# Designing a minibinder for a GP46 family protein

The target is a GP46 family protein from Chromobacteriaceae.

Target sequence: MDAFISPQTRDYDGTQVTSLENAVYLRLTTPRGSLWHDPTLGSRLHLLAREKDVARVRRLGEEYVREALQPLLDDGRALSLEVFGIRLERGFIAVYAQLTDANGNAVPLNAWVPVS

Starting binder sequence: HYRIRVIKLKPLLYEFRIIAPKDVSEEEVERIKRESESEMEEIAEEIIEELAEESPYIRELYDKGLVDFKLLFANVFIKNGKKIIRYNLFILV

The predicted pose of the binder on its target:
Amino acid sequence: MDAFISPQTRDYDGTQVTSLENAVYLRLTTPRGSLWHDPTLGSRLHLLAREKDVARVRRLGEEYVREALQPLLDDGRALSLEVFGIRLERGFIAVYAQLTDANGNAVPLNAWVPVS
Amino acid sequence: HYRIRVIKLKPLLYEFRIIAPKDVSEEEVERIKRESESEMEEIAEEIIEELAEESPYIRELYDKGLVDFKLLFANVFIKNGKKIIRYNLFILV
């Protein structure tokens, strides 16, 4: 299979997709409450660093991701968000999700968020 | 009468493009999606095996049954006289 994998091809305005991806990364990695100008920006994912219950990590992780990204849904930069994977790994939470941007394009997300 | 192209977007994240004639109907698109699912899953397993050959970390996770994949429909668009059915493939480690 090695030879059929190609570099990314952009058939649409990749600038908008990149901007949304950057906003998502910022909102997931910034601890909620840490910015005095905007204390509601960010996520509570860091609270899961000591959680031992895998099912609780998955449930709360999805809640915290949705909380962090809800402003993007509210202002229309994203039309939808599907979170389908949350894993706590050695000081990181891996977040696997897919958003739909304002143009209906899928924006896949695989992000490792430091929580220690 | 369709072809599958695989594009690496970044580590552990891929896009499948199923390339079909422009004029296939919505019903034919759904049929192609169903028919191509098993092929895309086979390709995903091949990708995982290659990743495990390249990374001792992924090999360890794979041997423990901790590597999964998720295939999600993205959208359909038209380009250069073809209908492109896109999926995103996530490798979960």

All structures and binding outcomes here are computed predictions, not measurements.

## The second helix and the binder's tail

Step 1. What happens when binder Leu61, a second-helix residue with no lasting target contact, is mutated (Leu61Gln)?

Prediction: The design comes out ahead and becomes the baseline. Gln61 grazes target Glu89, and a polar amide may suit that acidic neighbor better than leucine.

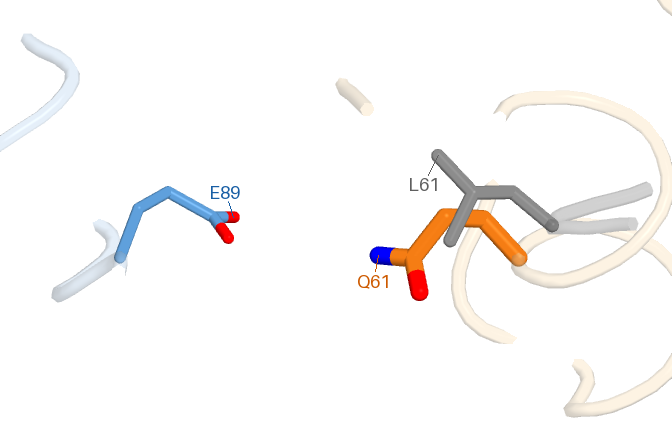
Leu61Gln near target Glu89, with the old side chain gray, the new one orange and target residues blue. These views use one predicted model apiece and draw its polar contacts as dashes; only those that persist from model to model count as bonds in the text.

Step 2. How does Lys79Glu with Val93Thr fare? Binder Lys79 has no stable contact, while the terminal Val93 backbone hydrogen-bonds to target Arg87 and Tyr96.

Prediction: Predicted affinity is lower, so the baseline stays. The binder shifts, but Thr93 keeps those bonds and Glu79 stays unengaged, leaving the cause unclear.

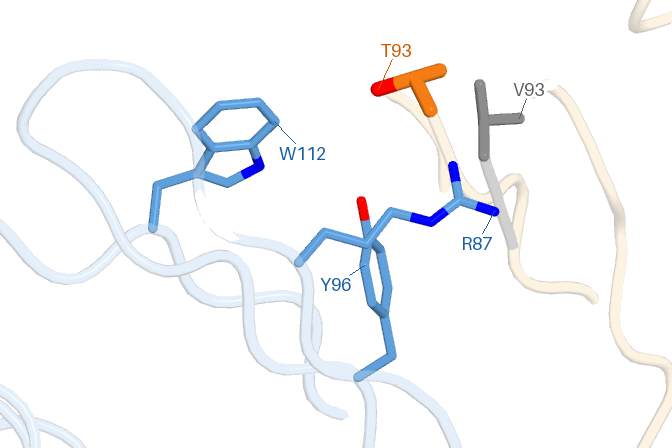
Val93Thr with target Arg87, Tyr96 and Trp112.

Step 3. What about Lys8Gln with Asn88Glu? Binder Lys8 brushes target Ile5 and Ser6; Asn88, on the fourth strand, hydrogen-bonds to target Gln98 and rests against Pro108.

Prediction: The pair comes out behind. Gln8 skims target Ser6 and Gln8, and Glu88 retains both partners. However, binder Phe73 loses its backbone bond to Gln98, and packing against target Glu82 and Ala97 disappears. The longer, charged glutamate may unsettle its neighbors.

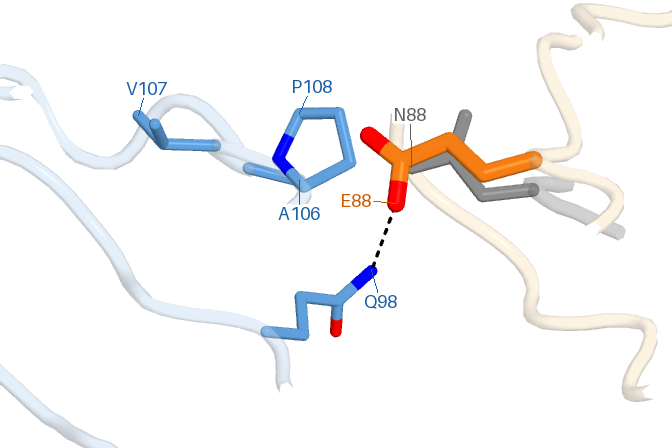
Asn88Glu with target Gln98, Ala106, Val107 and Pro108.

Step 4. What follows from Arg5Glu with Val93Pro? Binder Arg5 lightly touches target Phe4, and Val93 bonds to target Arg87 and Tyr96.

Prediction: A far weaker binder is expected. Glu5 loses contact, Pro93 bonds only to Arg87, and binder Leu66 and Leu92 release Arg87, although Lys79 reaches target Asp11. Rigid proline may distort the tail, but Glu5 could also contribute.

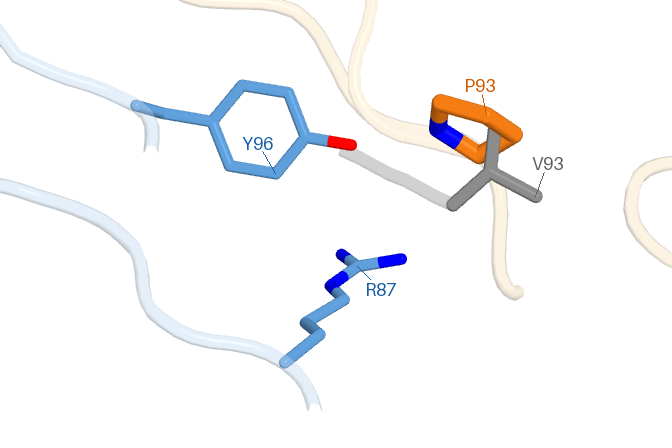
Val93Pro with target Arg87 and Tyr96.

## The face of the binder's sheet

Step 5. What does Ala74Leu do on the third strand, where the binder's alanine just reaches target Ala106?

Prediction: The design is far less likely to bind, by the model, and no reliable placement emerges. There is probably too little room for leucine.

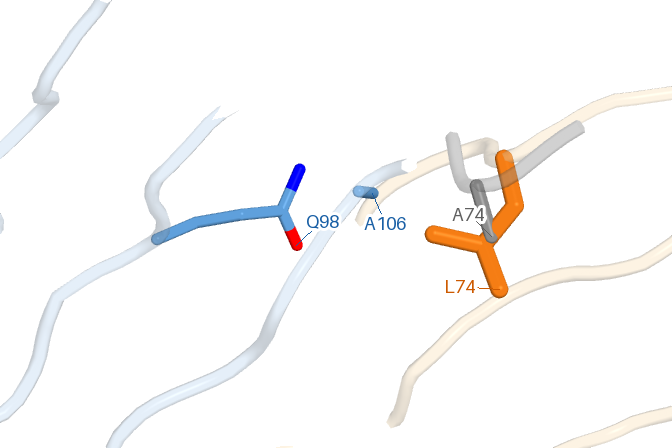
Ala74Leu with target Gln98 and Ala106.

Step 6. How do Val6Gln and Leu72Phe perform together? Binder Val6 pairs backbone to backbone with target Phe4, and Leu72 lies against target Glu82, Phe84 and Gln98.

Prediction: They are predicted to impair binding severely. Gln6 disengages and Phe72 loses Glu82, though binder Asn75 and Arg86 pick up target Asn105 and Tyr12. Lost strand pairing or crowding by the ring could be responsible.

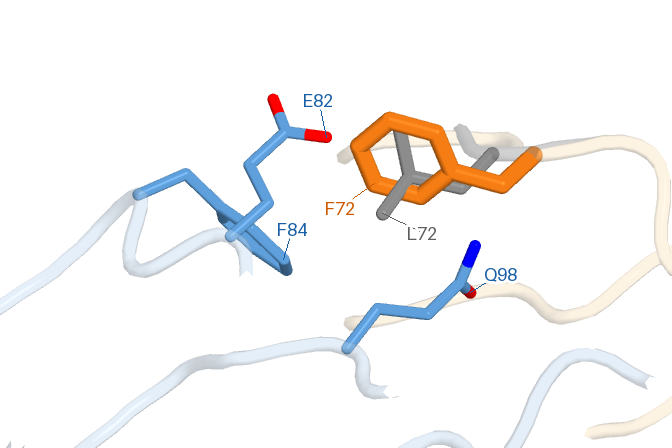
Leu72Phe with target Glu82, Phe84 and Gln98.

Step 7. What is the effect of Lys10Glu, where the binder's first-strand lysine hydrogen-bonds to target Asn110?

Prediction: Predicted affinity is much lower, with no dependable binding position. This site seems to need a long, positive hydrogen-bond donor, which glutamate is not.

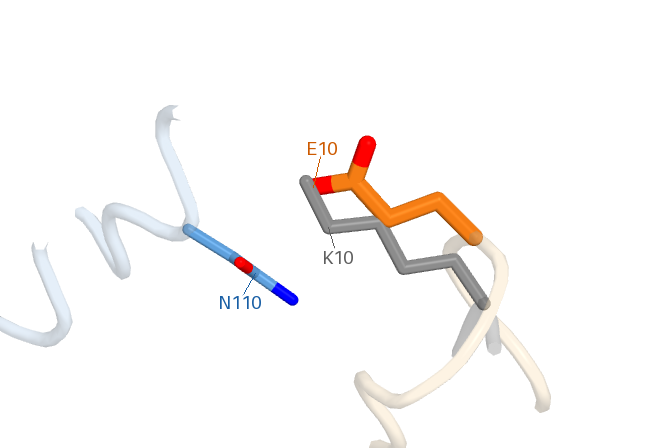
Lys10Glu with target Asn110.

Step 8. What comes of Leu13Ile with Ala74Thr? Binder Leu13, on the second strand, sits against target Pro108, and Ala74 grazes target Ala106.

Prediction: This design falls behind the baseline. Ile13 adds target Leu109 and Asn110, and Thr74 presses on Ala106. But the binder moves: Lys10 trades Asn110 for a salt bridge with target Glu21, and Phe73 loses its bond to Gln98. The branched side chains may gain packing at the expense of these hydrogen bonds.

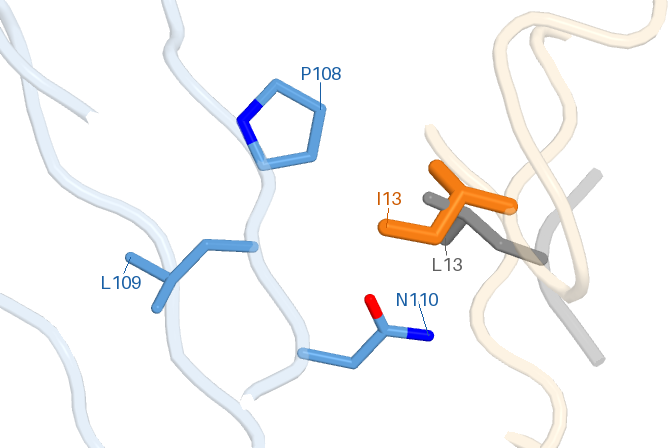
Leu13Ile with target Pro108, Leu109 and Asn110.

Step 9. And Lys79Arg with Asn88Leu? Binder Lys79 has no regular partner, whereas Asn88 engages target Gln98 and Pro108.

Prediction: Binding becomes far less likely, by the model, with no convincing arrangement of the complex. Leucine's side chain cannot hydrogen-bond to Gln98, a plausible cause, though Arg79 is not tested alone.

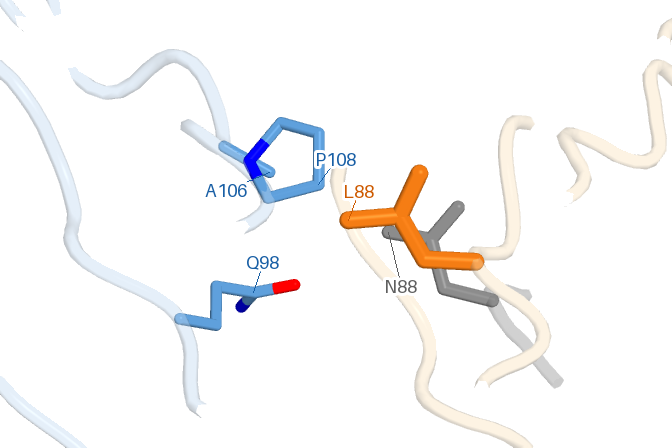
Asn88Leu with target Gln98, Ala106 and Pro108.

Step 10. How does Leu13Met with Lys70Leu compare? Binder Leu13 contacts target Pro108, and Lys70, on the third strand, lies along target Phe84.

Prediction: It comes out far behind, and the binder cannot be placed with confidence. Lysine's long chain may suit Phe84, or leucine's shape may suit Pro108; the effects cannot be separated.

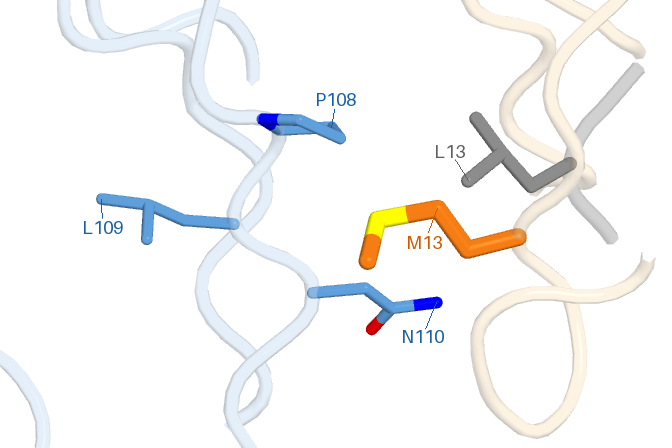
Leu13Met with target Pro108, Leu109 and Asn110.

## Around the binder's first hairpin

Step 11. What does Glu15Lys bring to a binder position on the second strand that has no consistent contact?

Prediction: Predicted affinity is lower. Lys15 forms a salt bridge with target Asp11 and bonds to its backbone, so the contacts do not explain the decline.

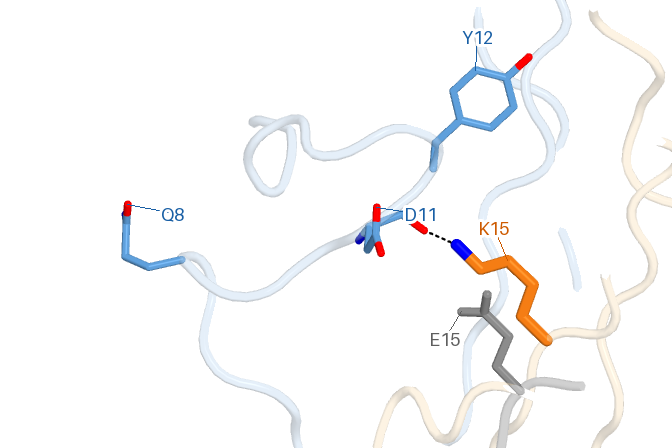
Glu15Lys with target Gln8, Asp11 and Tyr12.

Step 12. What results from Lys10Arg with Phe77Tyr? Binder Lys10 bonds to target Asn110, and Phe77 brushes target Asp11.

Prediction: The pair is predicted to improve binding, and both mutations join the baseline. Arg10 keeps Asn110 and adds a hydrogen bond to the backbone of target Pro108, while Tyr77 has no lasting contact. Arginine's broad, positive tip probably helps, though its share is not isolated.

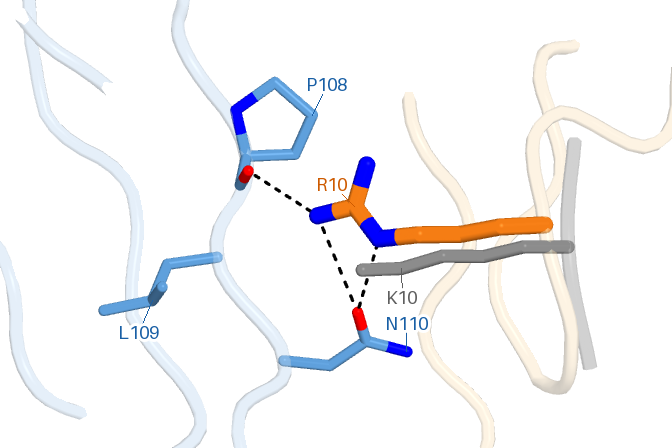
Lys10Arg with target Pro108, Leu109 and Asn110.

Step 13. Where do Arg5Val and Tyr14Leu lead? Binder Arg5 now skims target Ser6 and Gln8, and Tyr14 has no firm contact.

Prediction: The design is expected to be a much weaker binder. Neither new residue engages the target, and binder Pro11 and Leu12 lose target Asn110 and Trp112. The old side chains may help hold this hairpin loop in position.

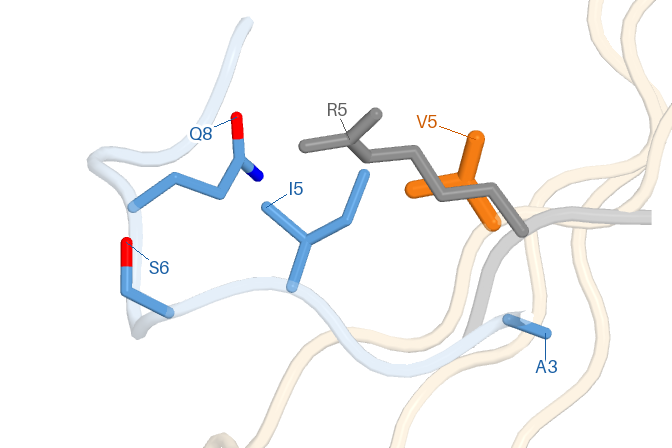
Arg5Val with target Ala3, Ile5, Ser6 and Gln8.

## Facing target Phe84 to Arg90

Step 14. What is the effect of Arg34Glu with Leu66Lys? Binder Arg34, in the first helix, has no stable contact; the backbone of loop residue Leu66 bonds to target Arg87.

Prediction: Predicted affinity is essentially unchanged, and neither mutation is kept. Glu34 stays unengaged and binder Tyr57 loses its bond to target Glu89. Lys66 still holds Arg87, presumably because a backbone bond depends little on the side chain.

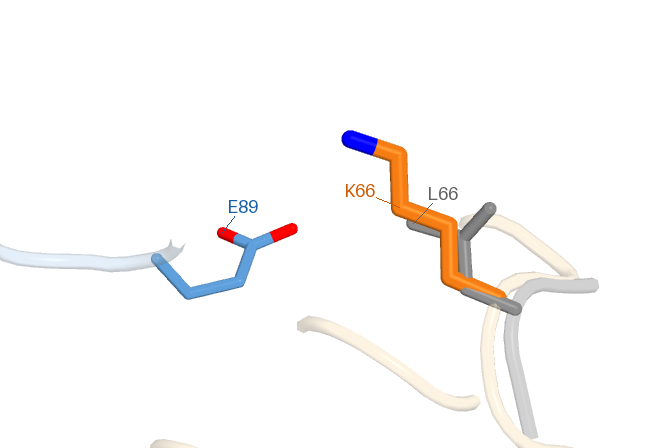
Leu66Lys near target Glu89.

Step 15. How about Leu51Phe with Tyr57Phe in the binder's helices? Leu51 has no persistent contact, and Tyr57 hydrogen-bonds to target Glu89.

Prediction: The design is less likely to bind, by the model. Phe51 stays unengaged, while Phe57, lacking the hydroxyl, packs against target Glu89, Arg90 and Trp112. The binder shifts, Glu60 forms a salt bridge with Arg90, and Val93 replaces Leu12 against Trp112. That rearrangement may cost more than it gains.

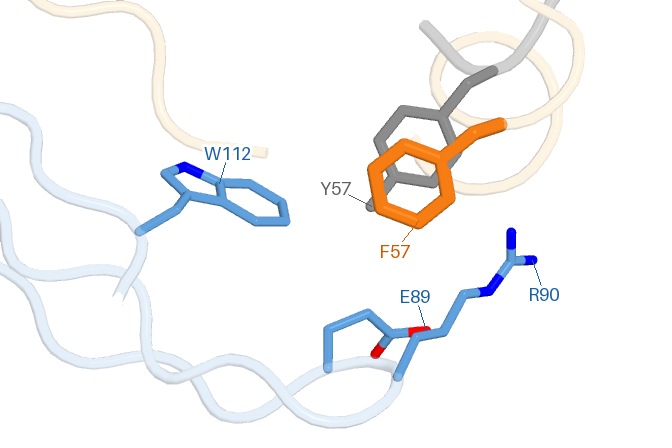
Tyr57Phe with target Glu89, Arg90 and Trp112.

Step 16. What happens when Leu66Lys is paired with Leu72Ala? Binder Leu66 bonds to target Arg87, and Leu72 rests on target Phe84 and Gln98.

Prediction: This is expected to be a stronger binder and becomes the baseline. Lys66 keeps its bond and Ala72 touches only Phe84. The binder repositions, giving up the bonds from Tyr57 to Glu89 and Val93 to Arg87. Since the earlier pair containing Lys66 makes little difference, the smaller alanine may be letting the sheet settle better.

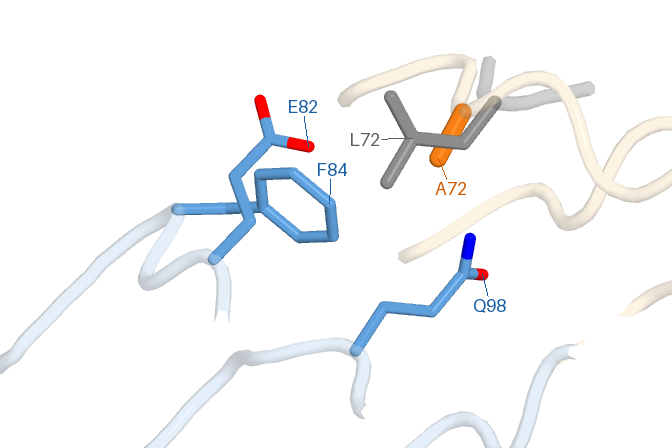
Leu72Ala with target Glu82, Phe84 and Gln98.

Step 17. What does Leu92Phe do at the end of the fourth strand? The binder's leucine packs against target Tyr96 and bonds through its backbone to target Arg87.

Prediction: It comes out far behind. Phe92 keeps those contacts and adds packing against target Phe84 and Arg87, but the binder shifts and Val93 loses its bond to Tyr96. The ring probably crowds the site.

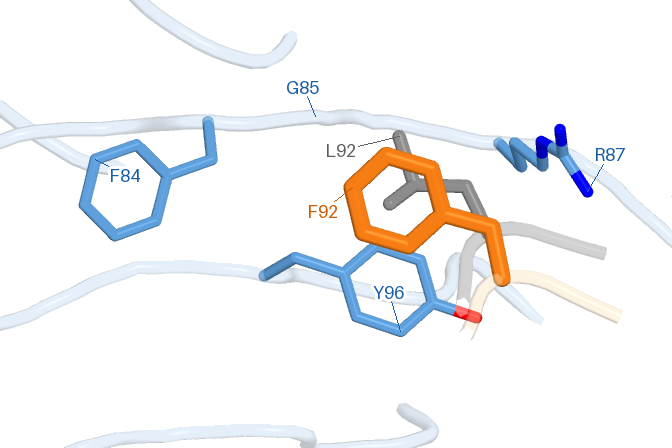
Leu92Phe with target Phe84, Gly85, Arg87 and Tyr96.

## What the target wants

The best design, from step 16, carries Lys10Arg, Leu61Gln, Leu66Lys, Leu72Ala and Phe77Tyr. Its predicted affinity is far higher than the starting binder's, and its interface is modelled with confidence.

Final binder sequence: HYRIRVIKLRPLLYEFRIIAPKDVSEEEVERIKRESESEMEEIAEEIIEELAEESPYIREQYDKGKVDFKLAFANVYIKNGKKIIRYNLFILV

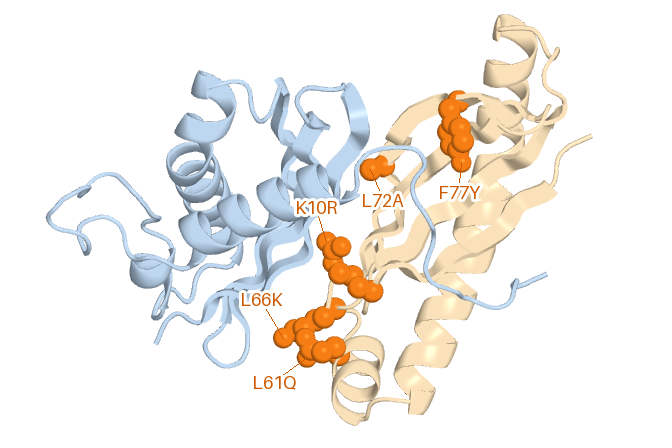
The final complex, with the target pale blue, the binder pale orange and the mutated side chains as orange spheres.

The predictions favor a long, positive donor at binder position 10, facing target Pro108 and Asn110. Beside it, binder Pro11 bonds to Asn110, and Leu12 and Leu13 cover Trp112 and Pro108.

In the center, they favor small residues at binder positions 72 and 74, Lys70 along target Phe84, and neutral, polar Asn88 at target Gln98, which the Phe73 backbone also holds. Binder Phe90 provides aromatic packing against target Phe84, Tyr96, Ala97 and Pro108.

At the edge, they favor keeping binder Leu92 and Val93, whose backbones, with that of Lys66, hold target Arg87 and Tyr96. Binder Tyr57 rests on target Arg90, and polar glutamine is preferred to leucine at position 61.

The predictions disfavor negative charge at binder position 10 and extra bulk at 74 or 92. Less certainly, because these mutations come in pairs, they argue against a ring at 72, proline at 93, and replacing Arg5, Leu13 or Asn88. Extra packing or a new salt bridge does not by itself raise predicted affinity, especially when existing hydrogen bonds are lost.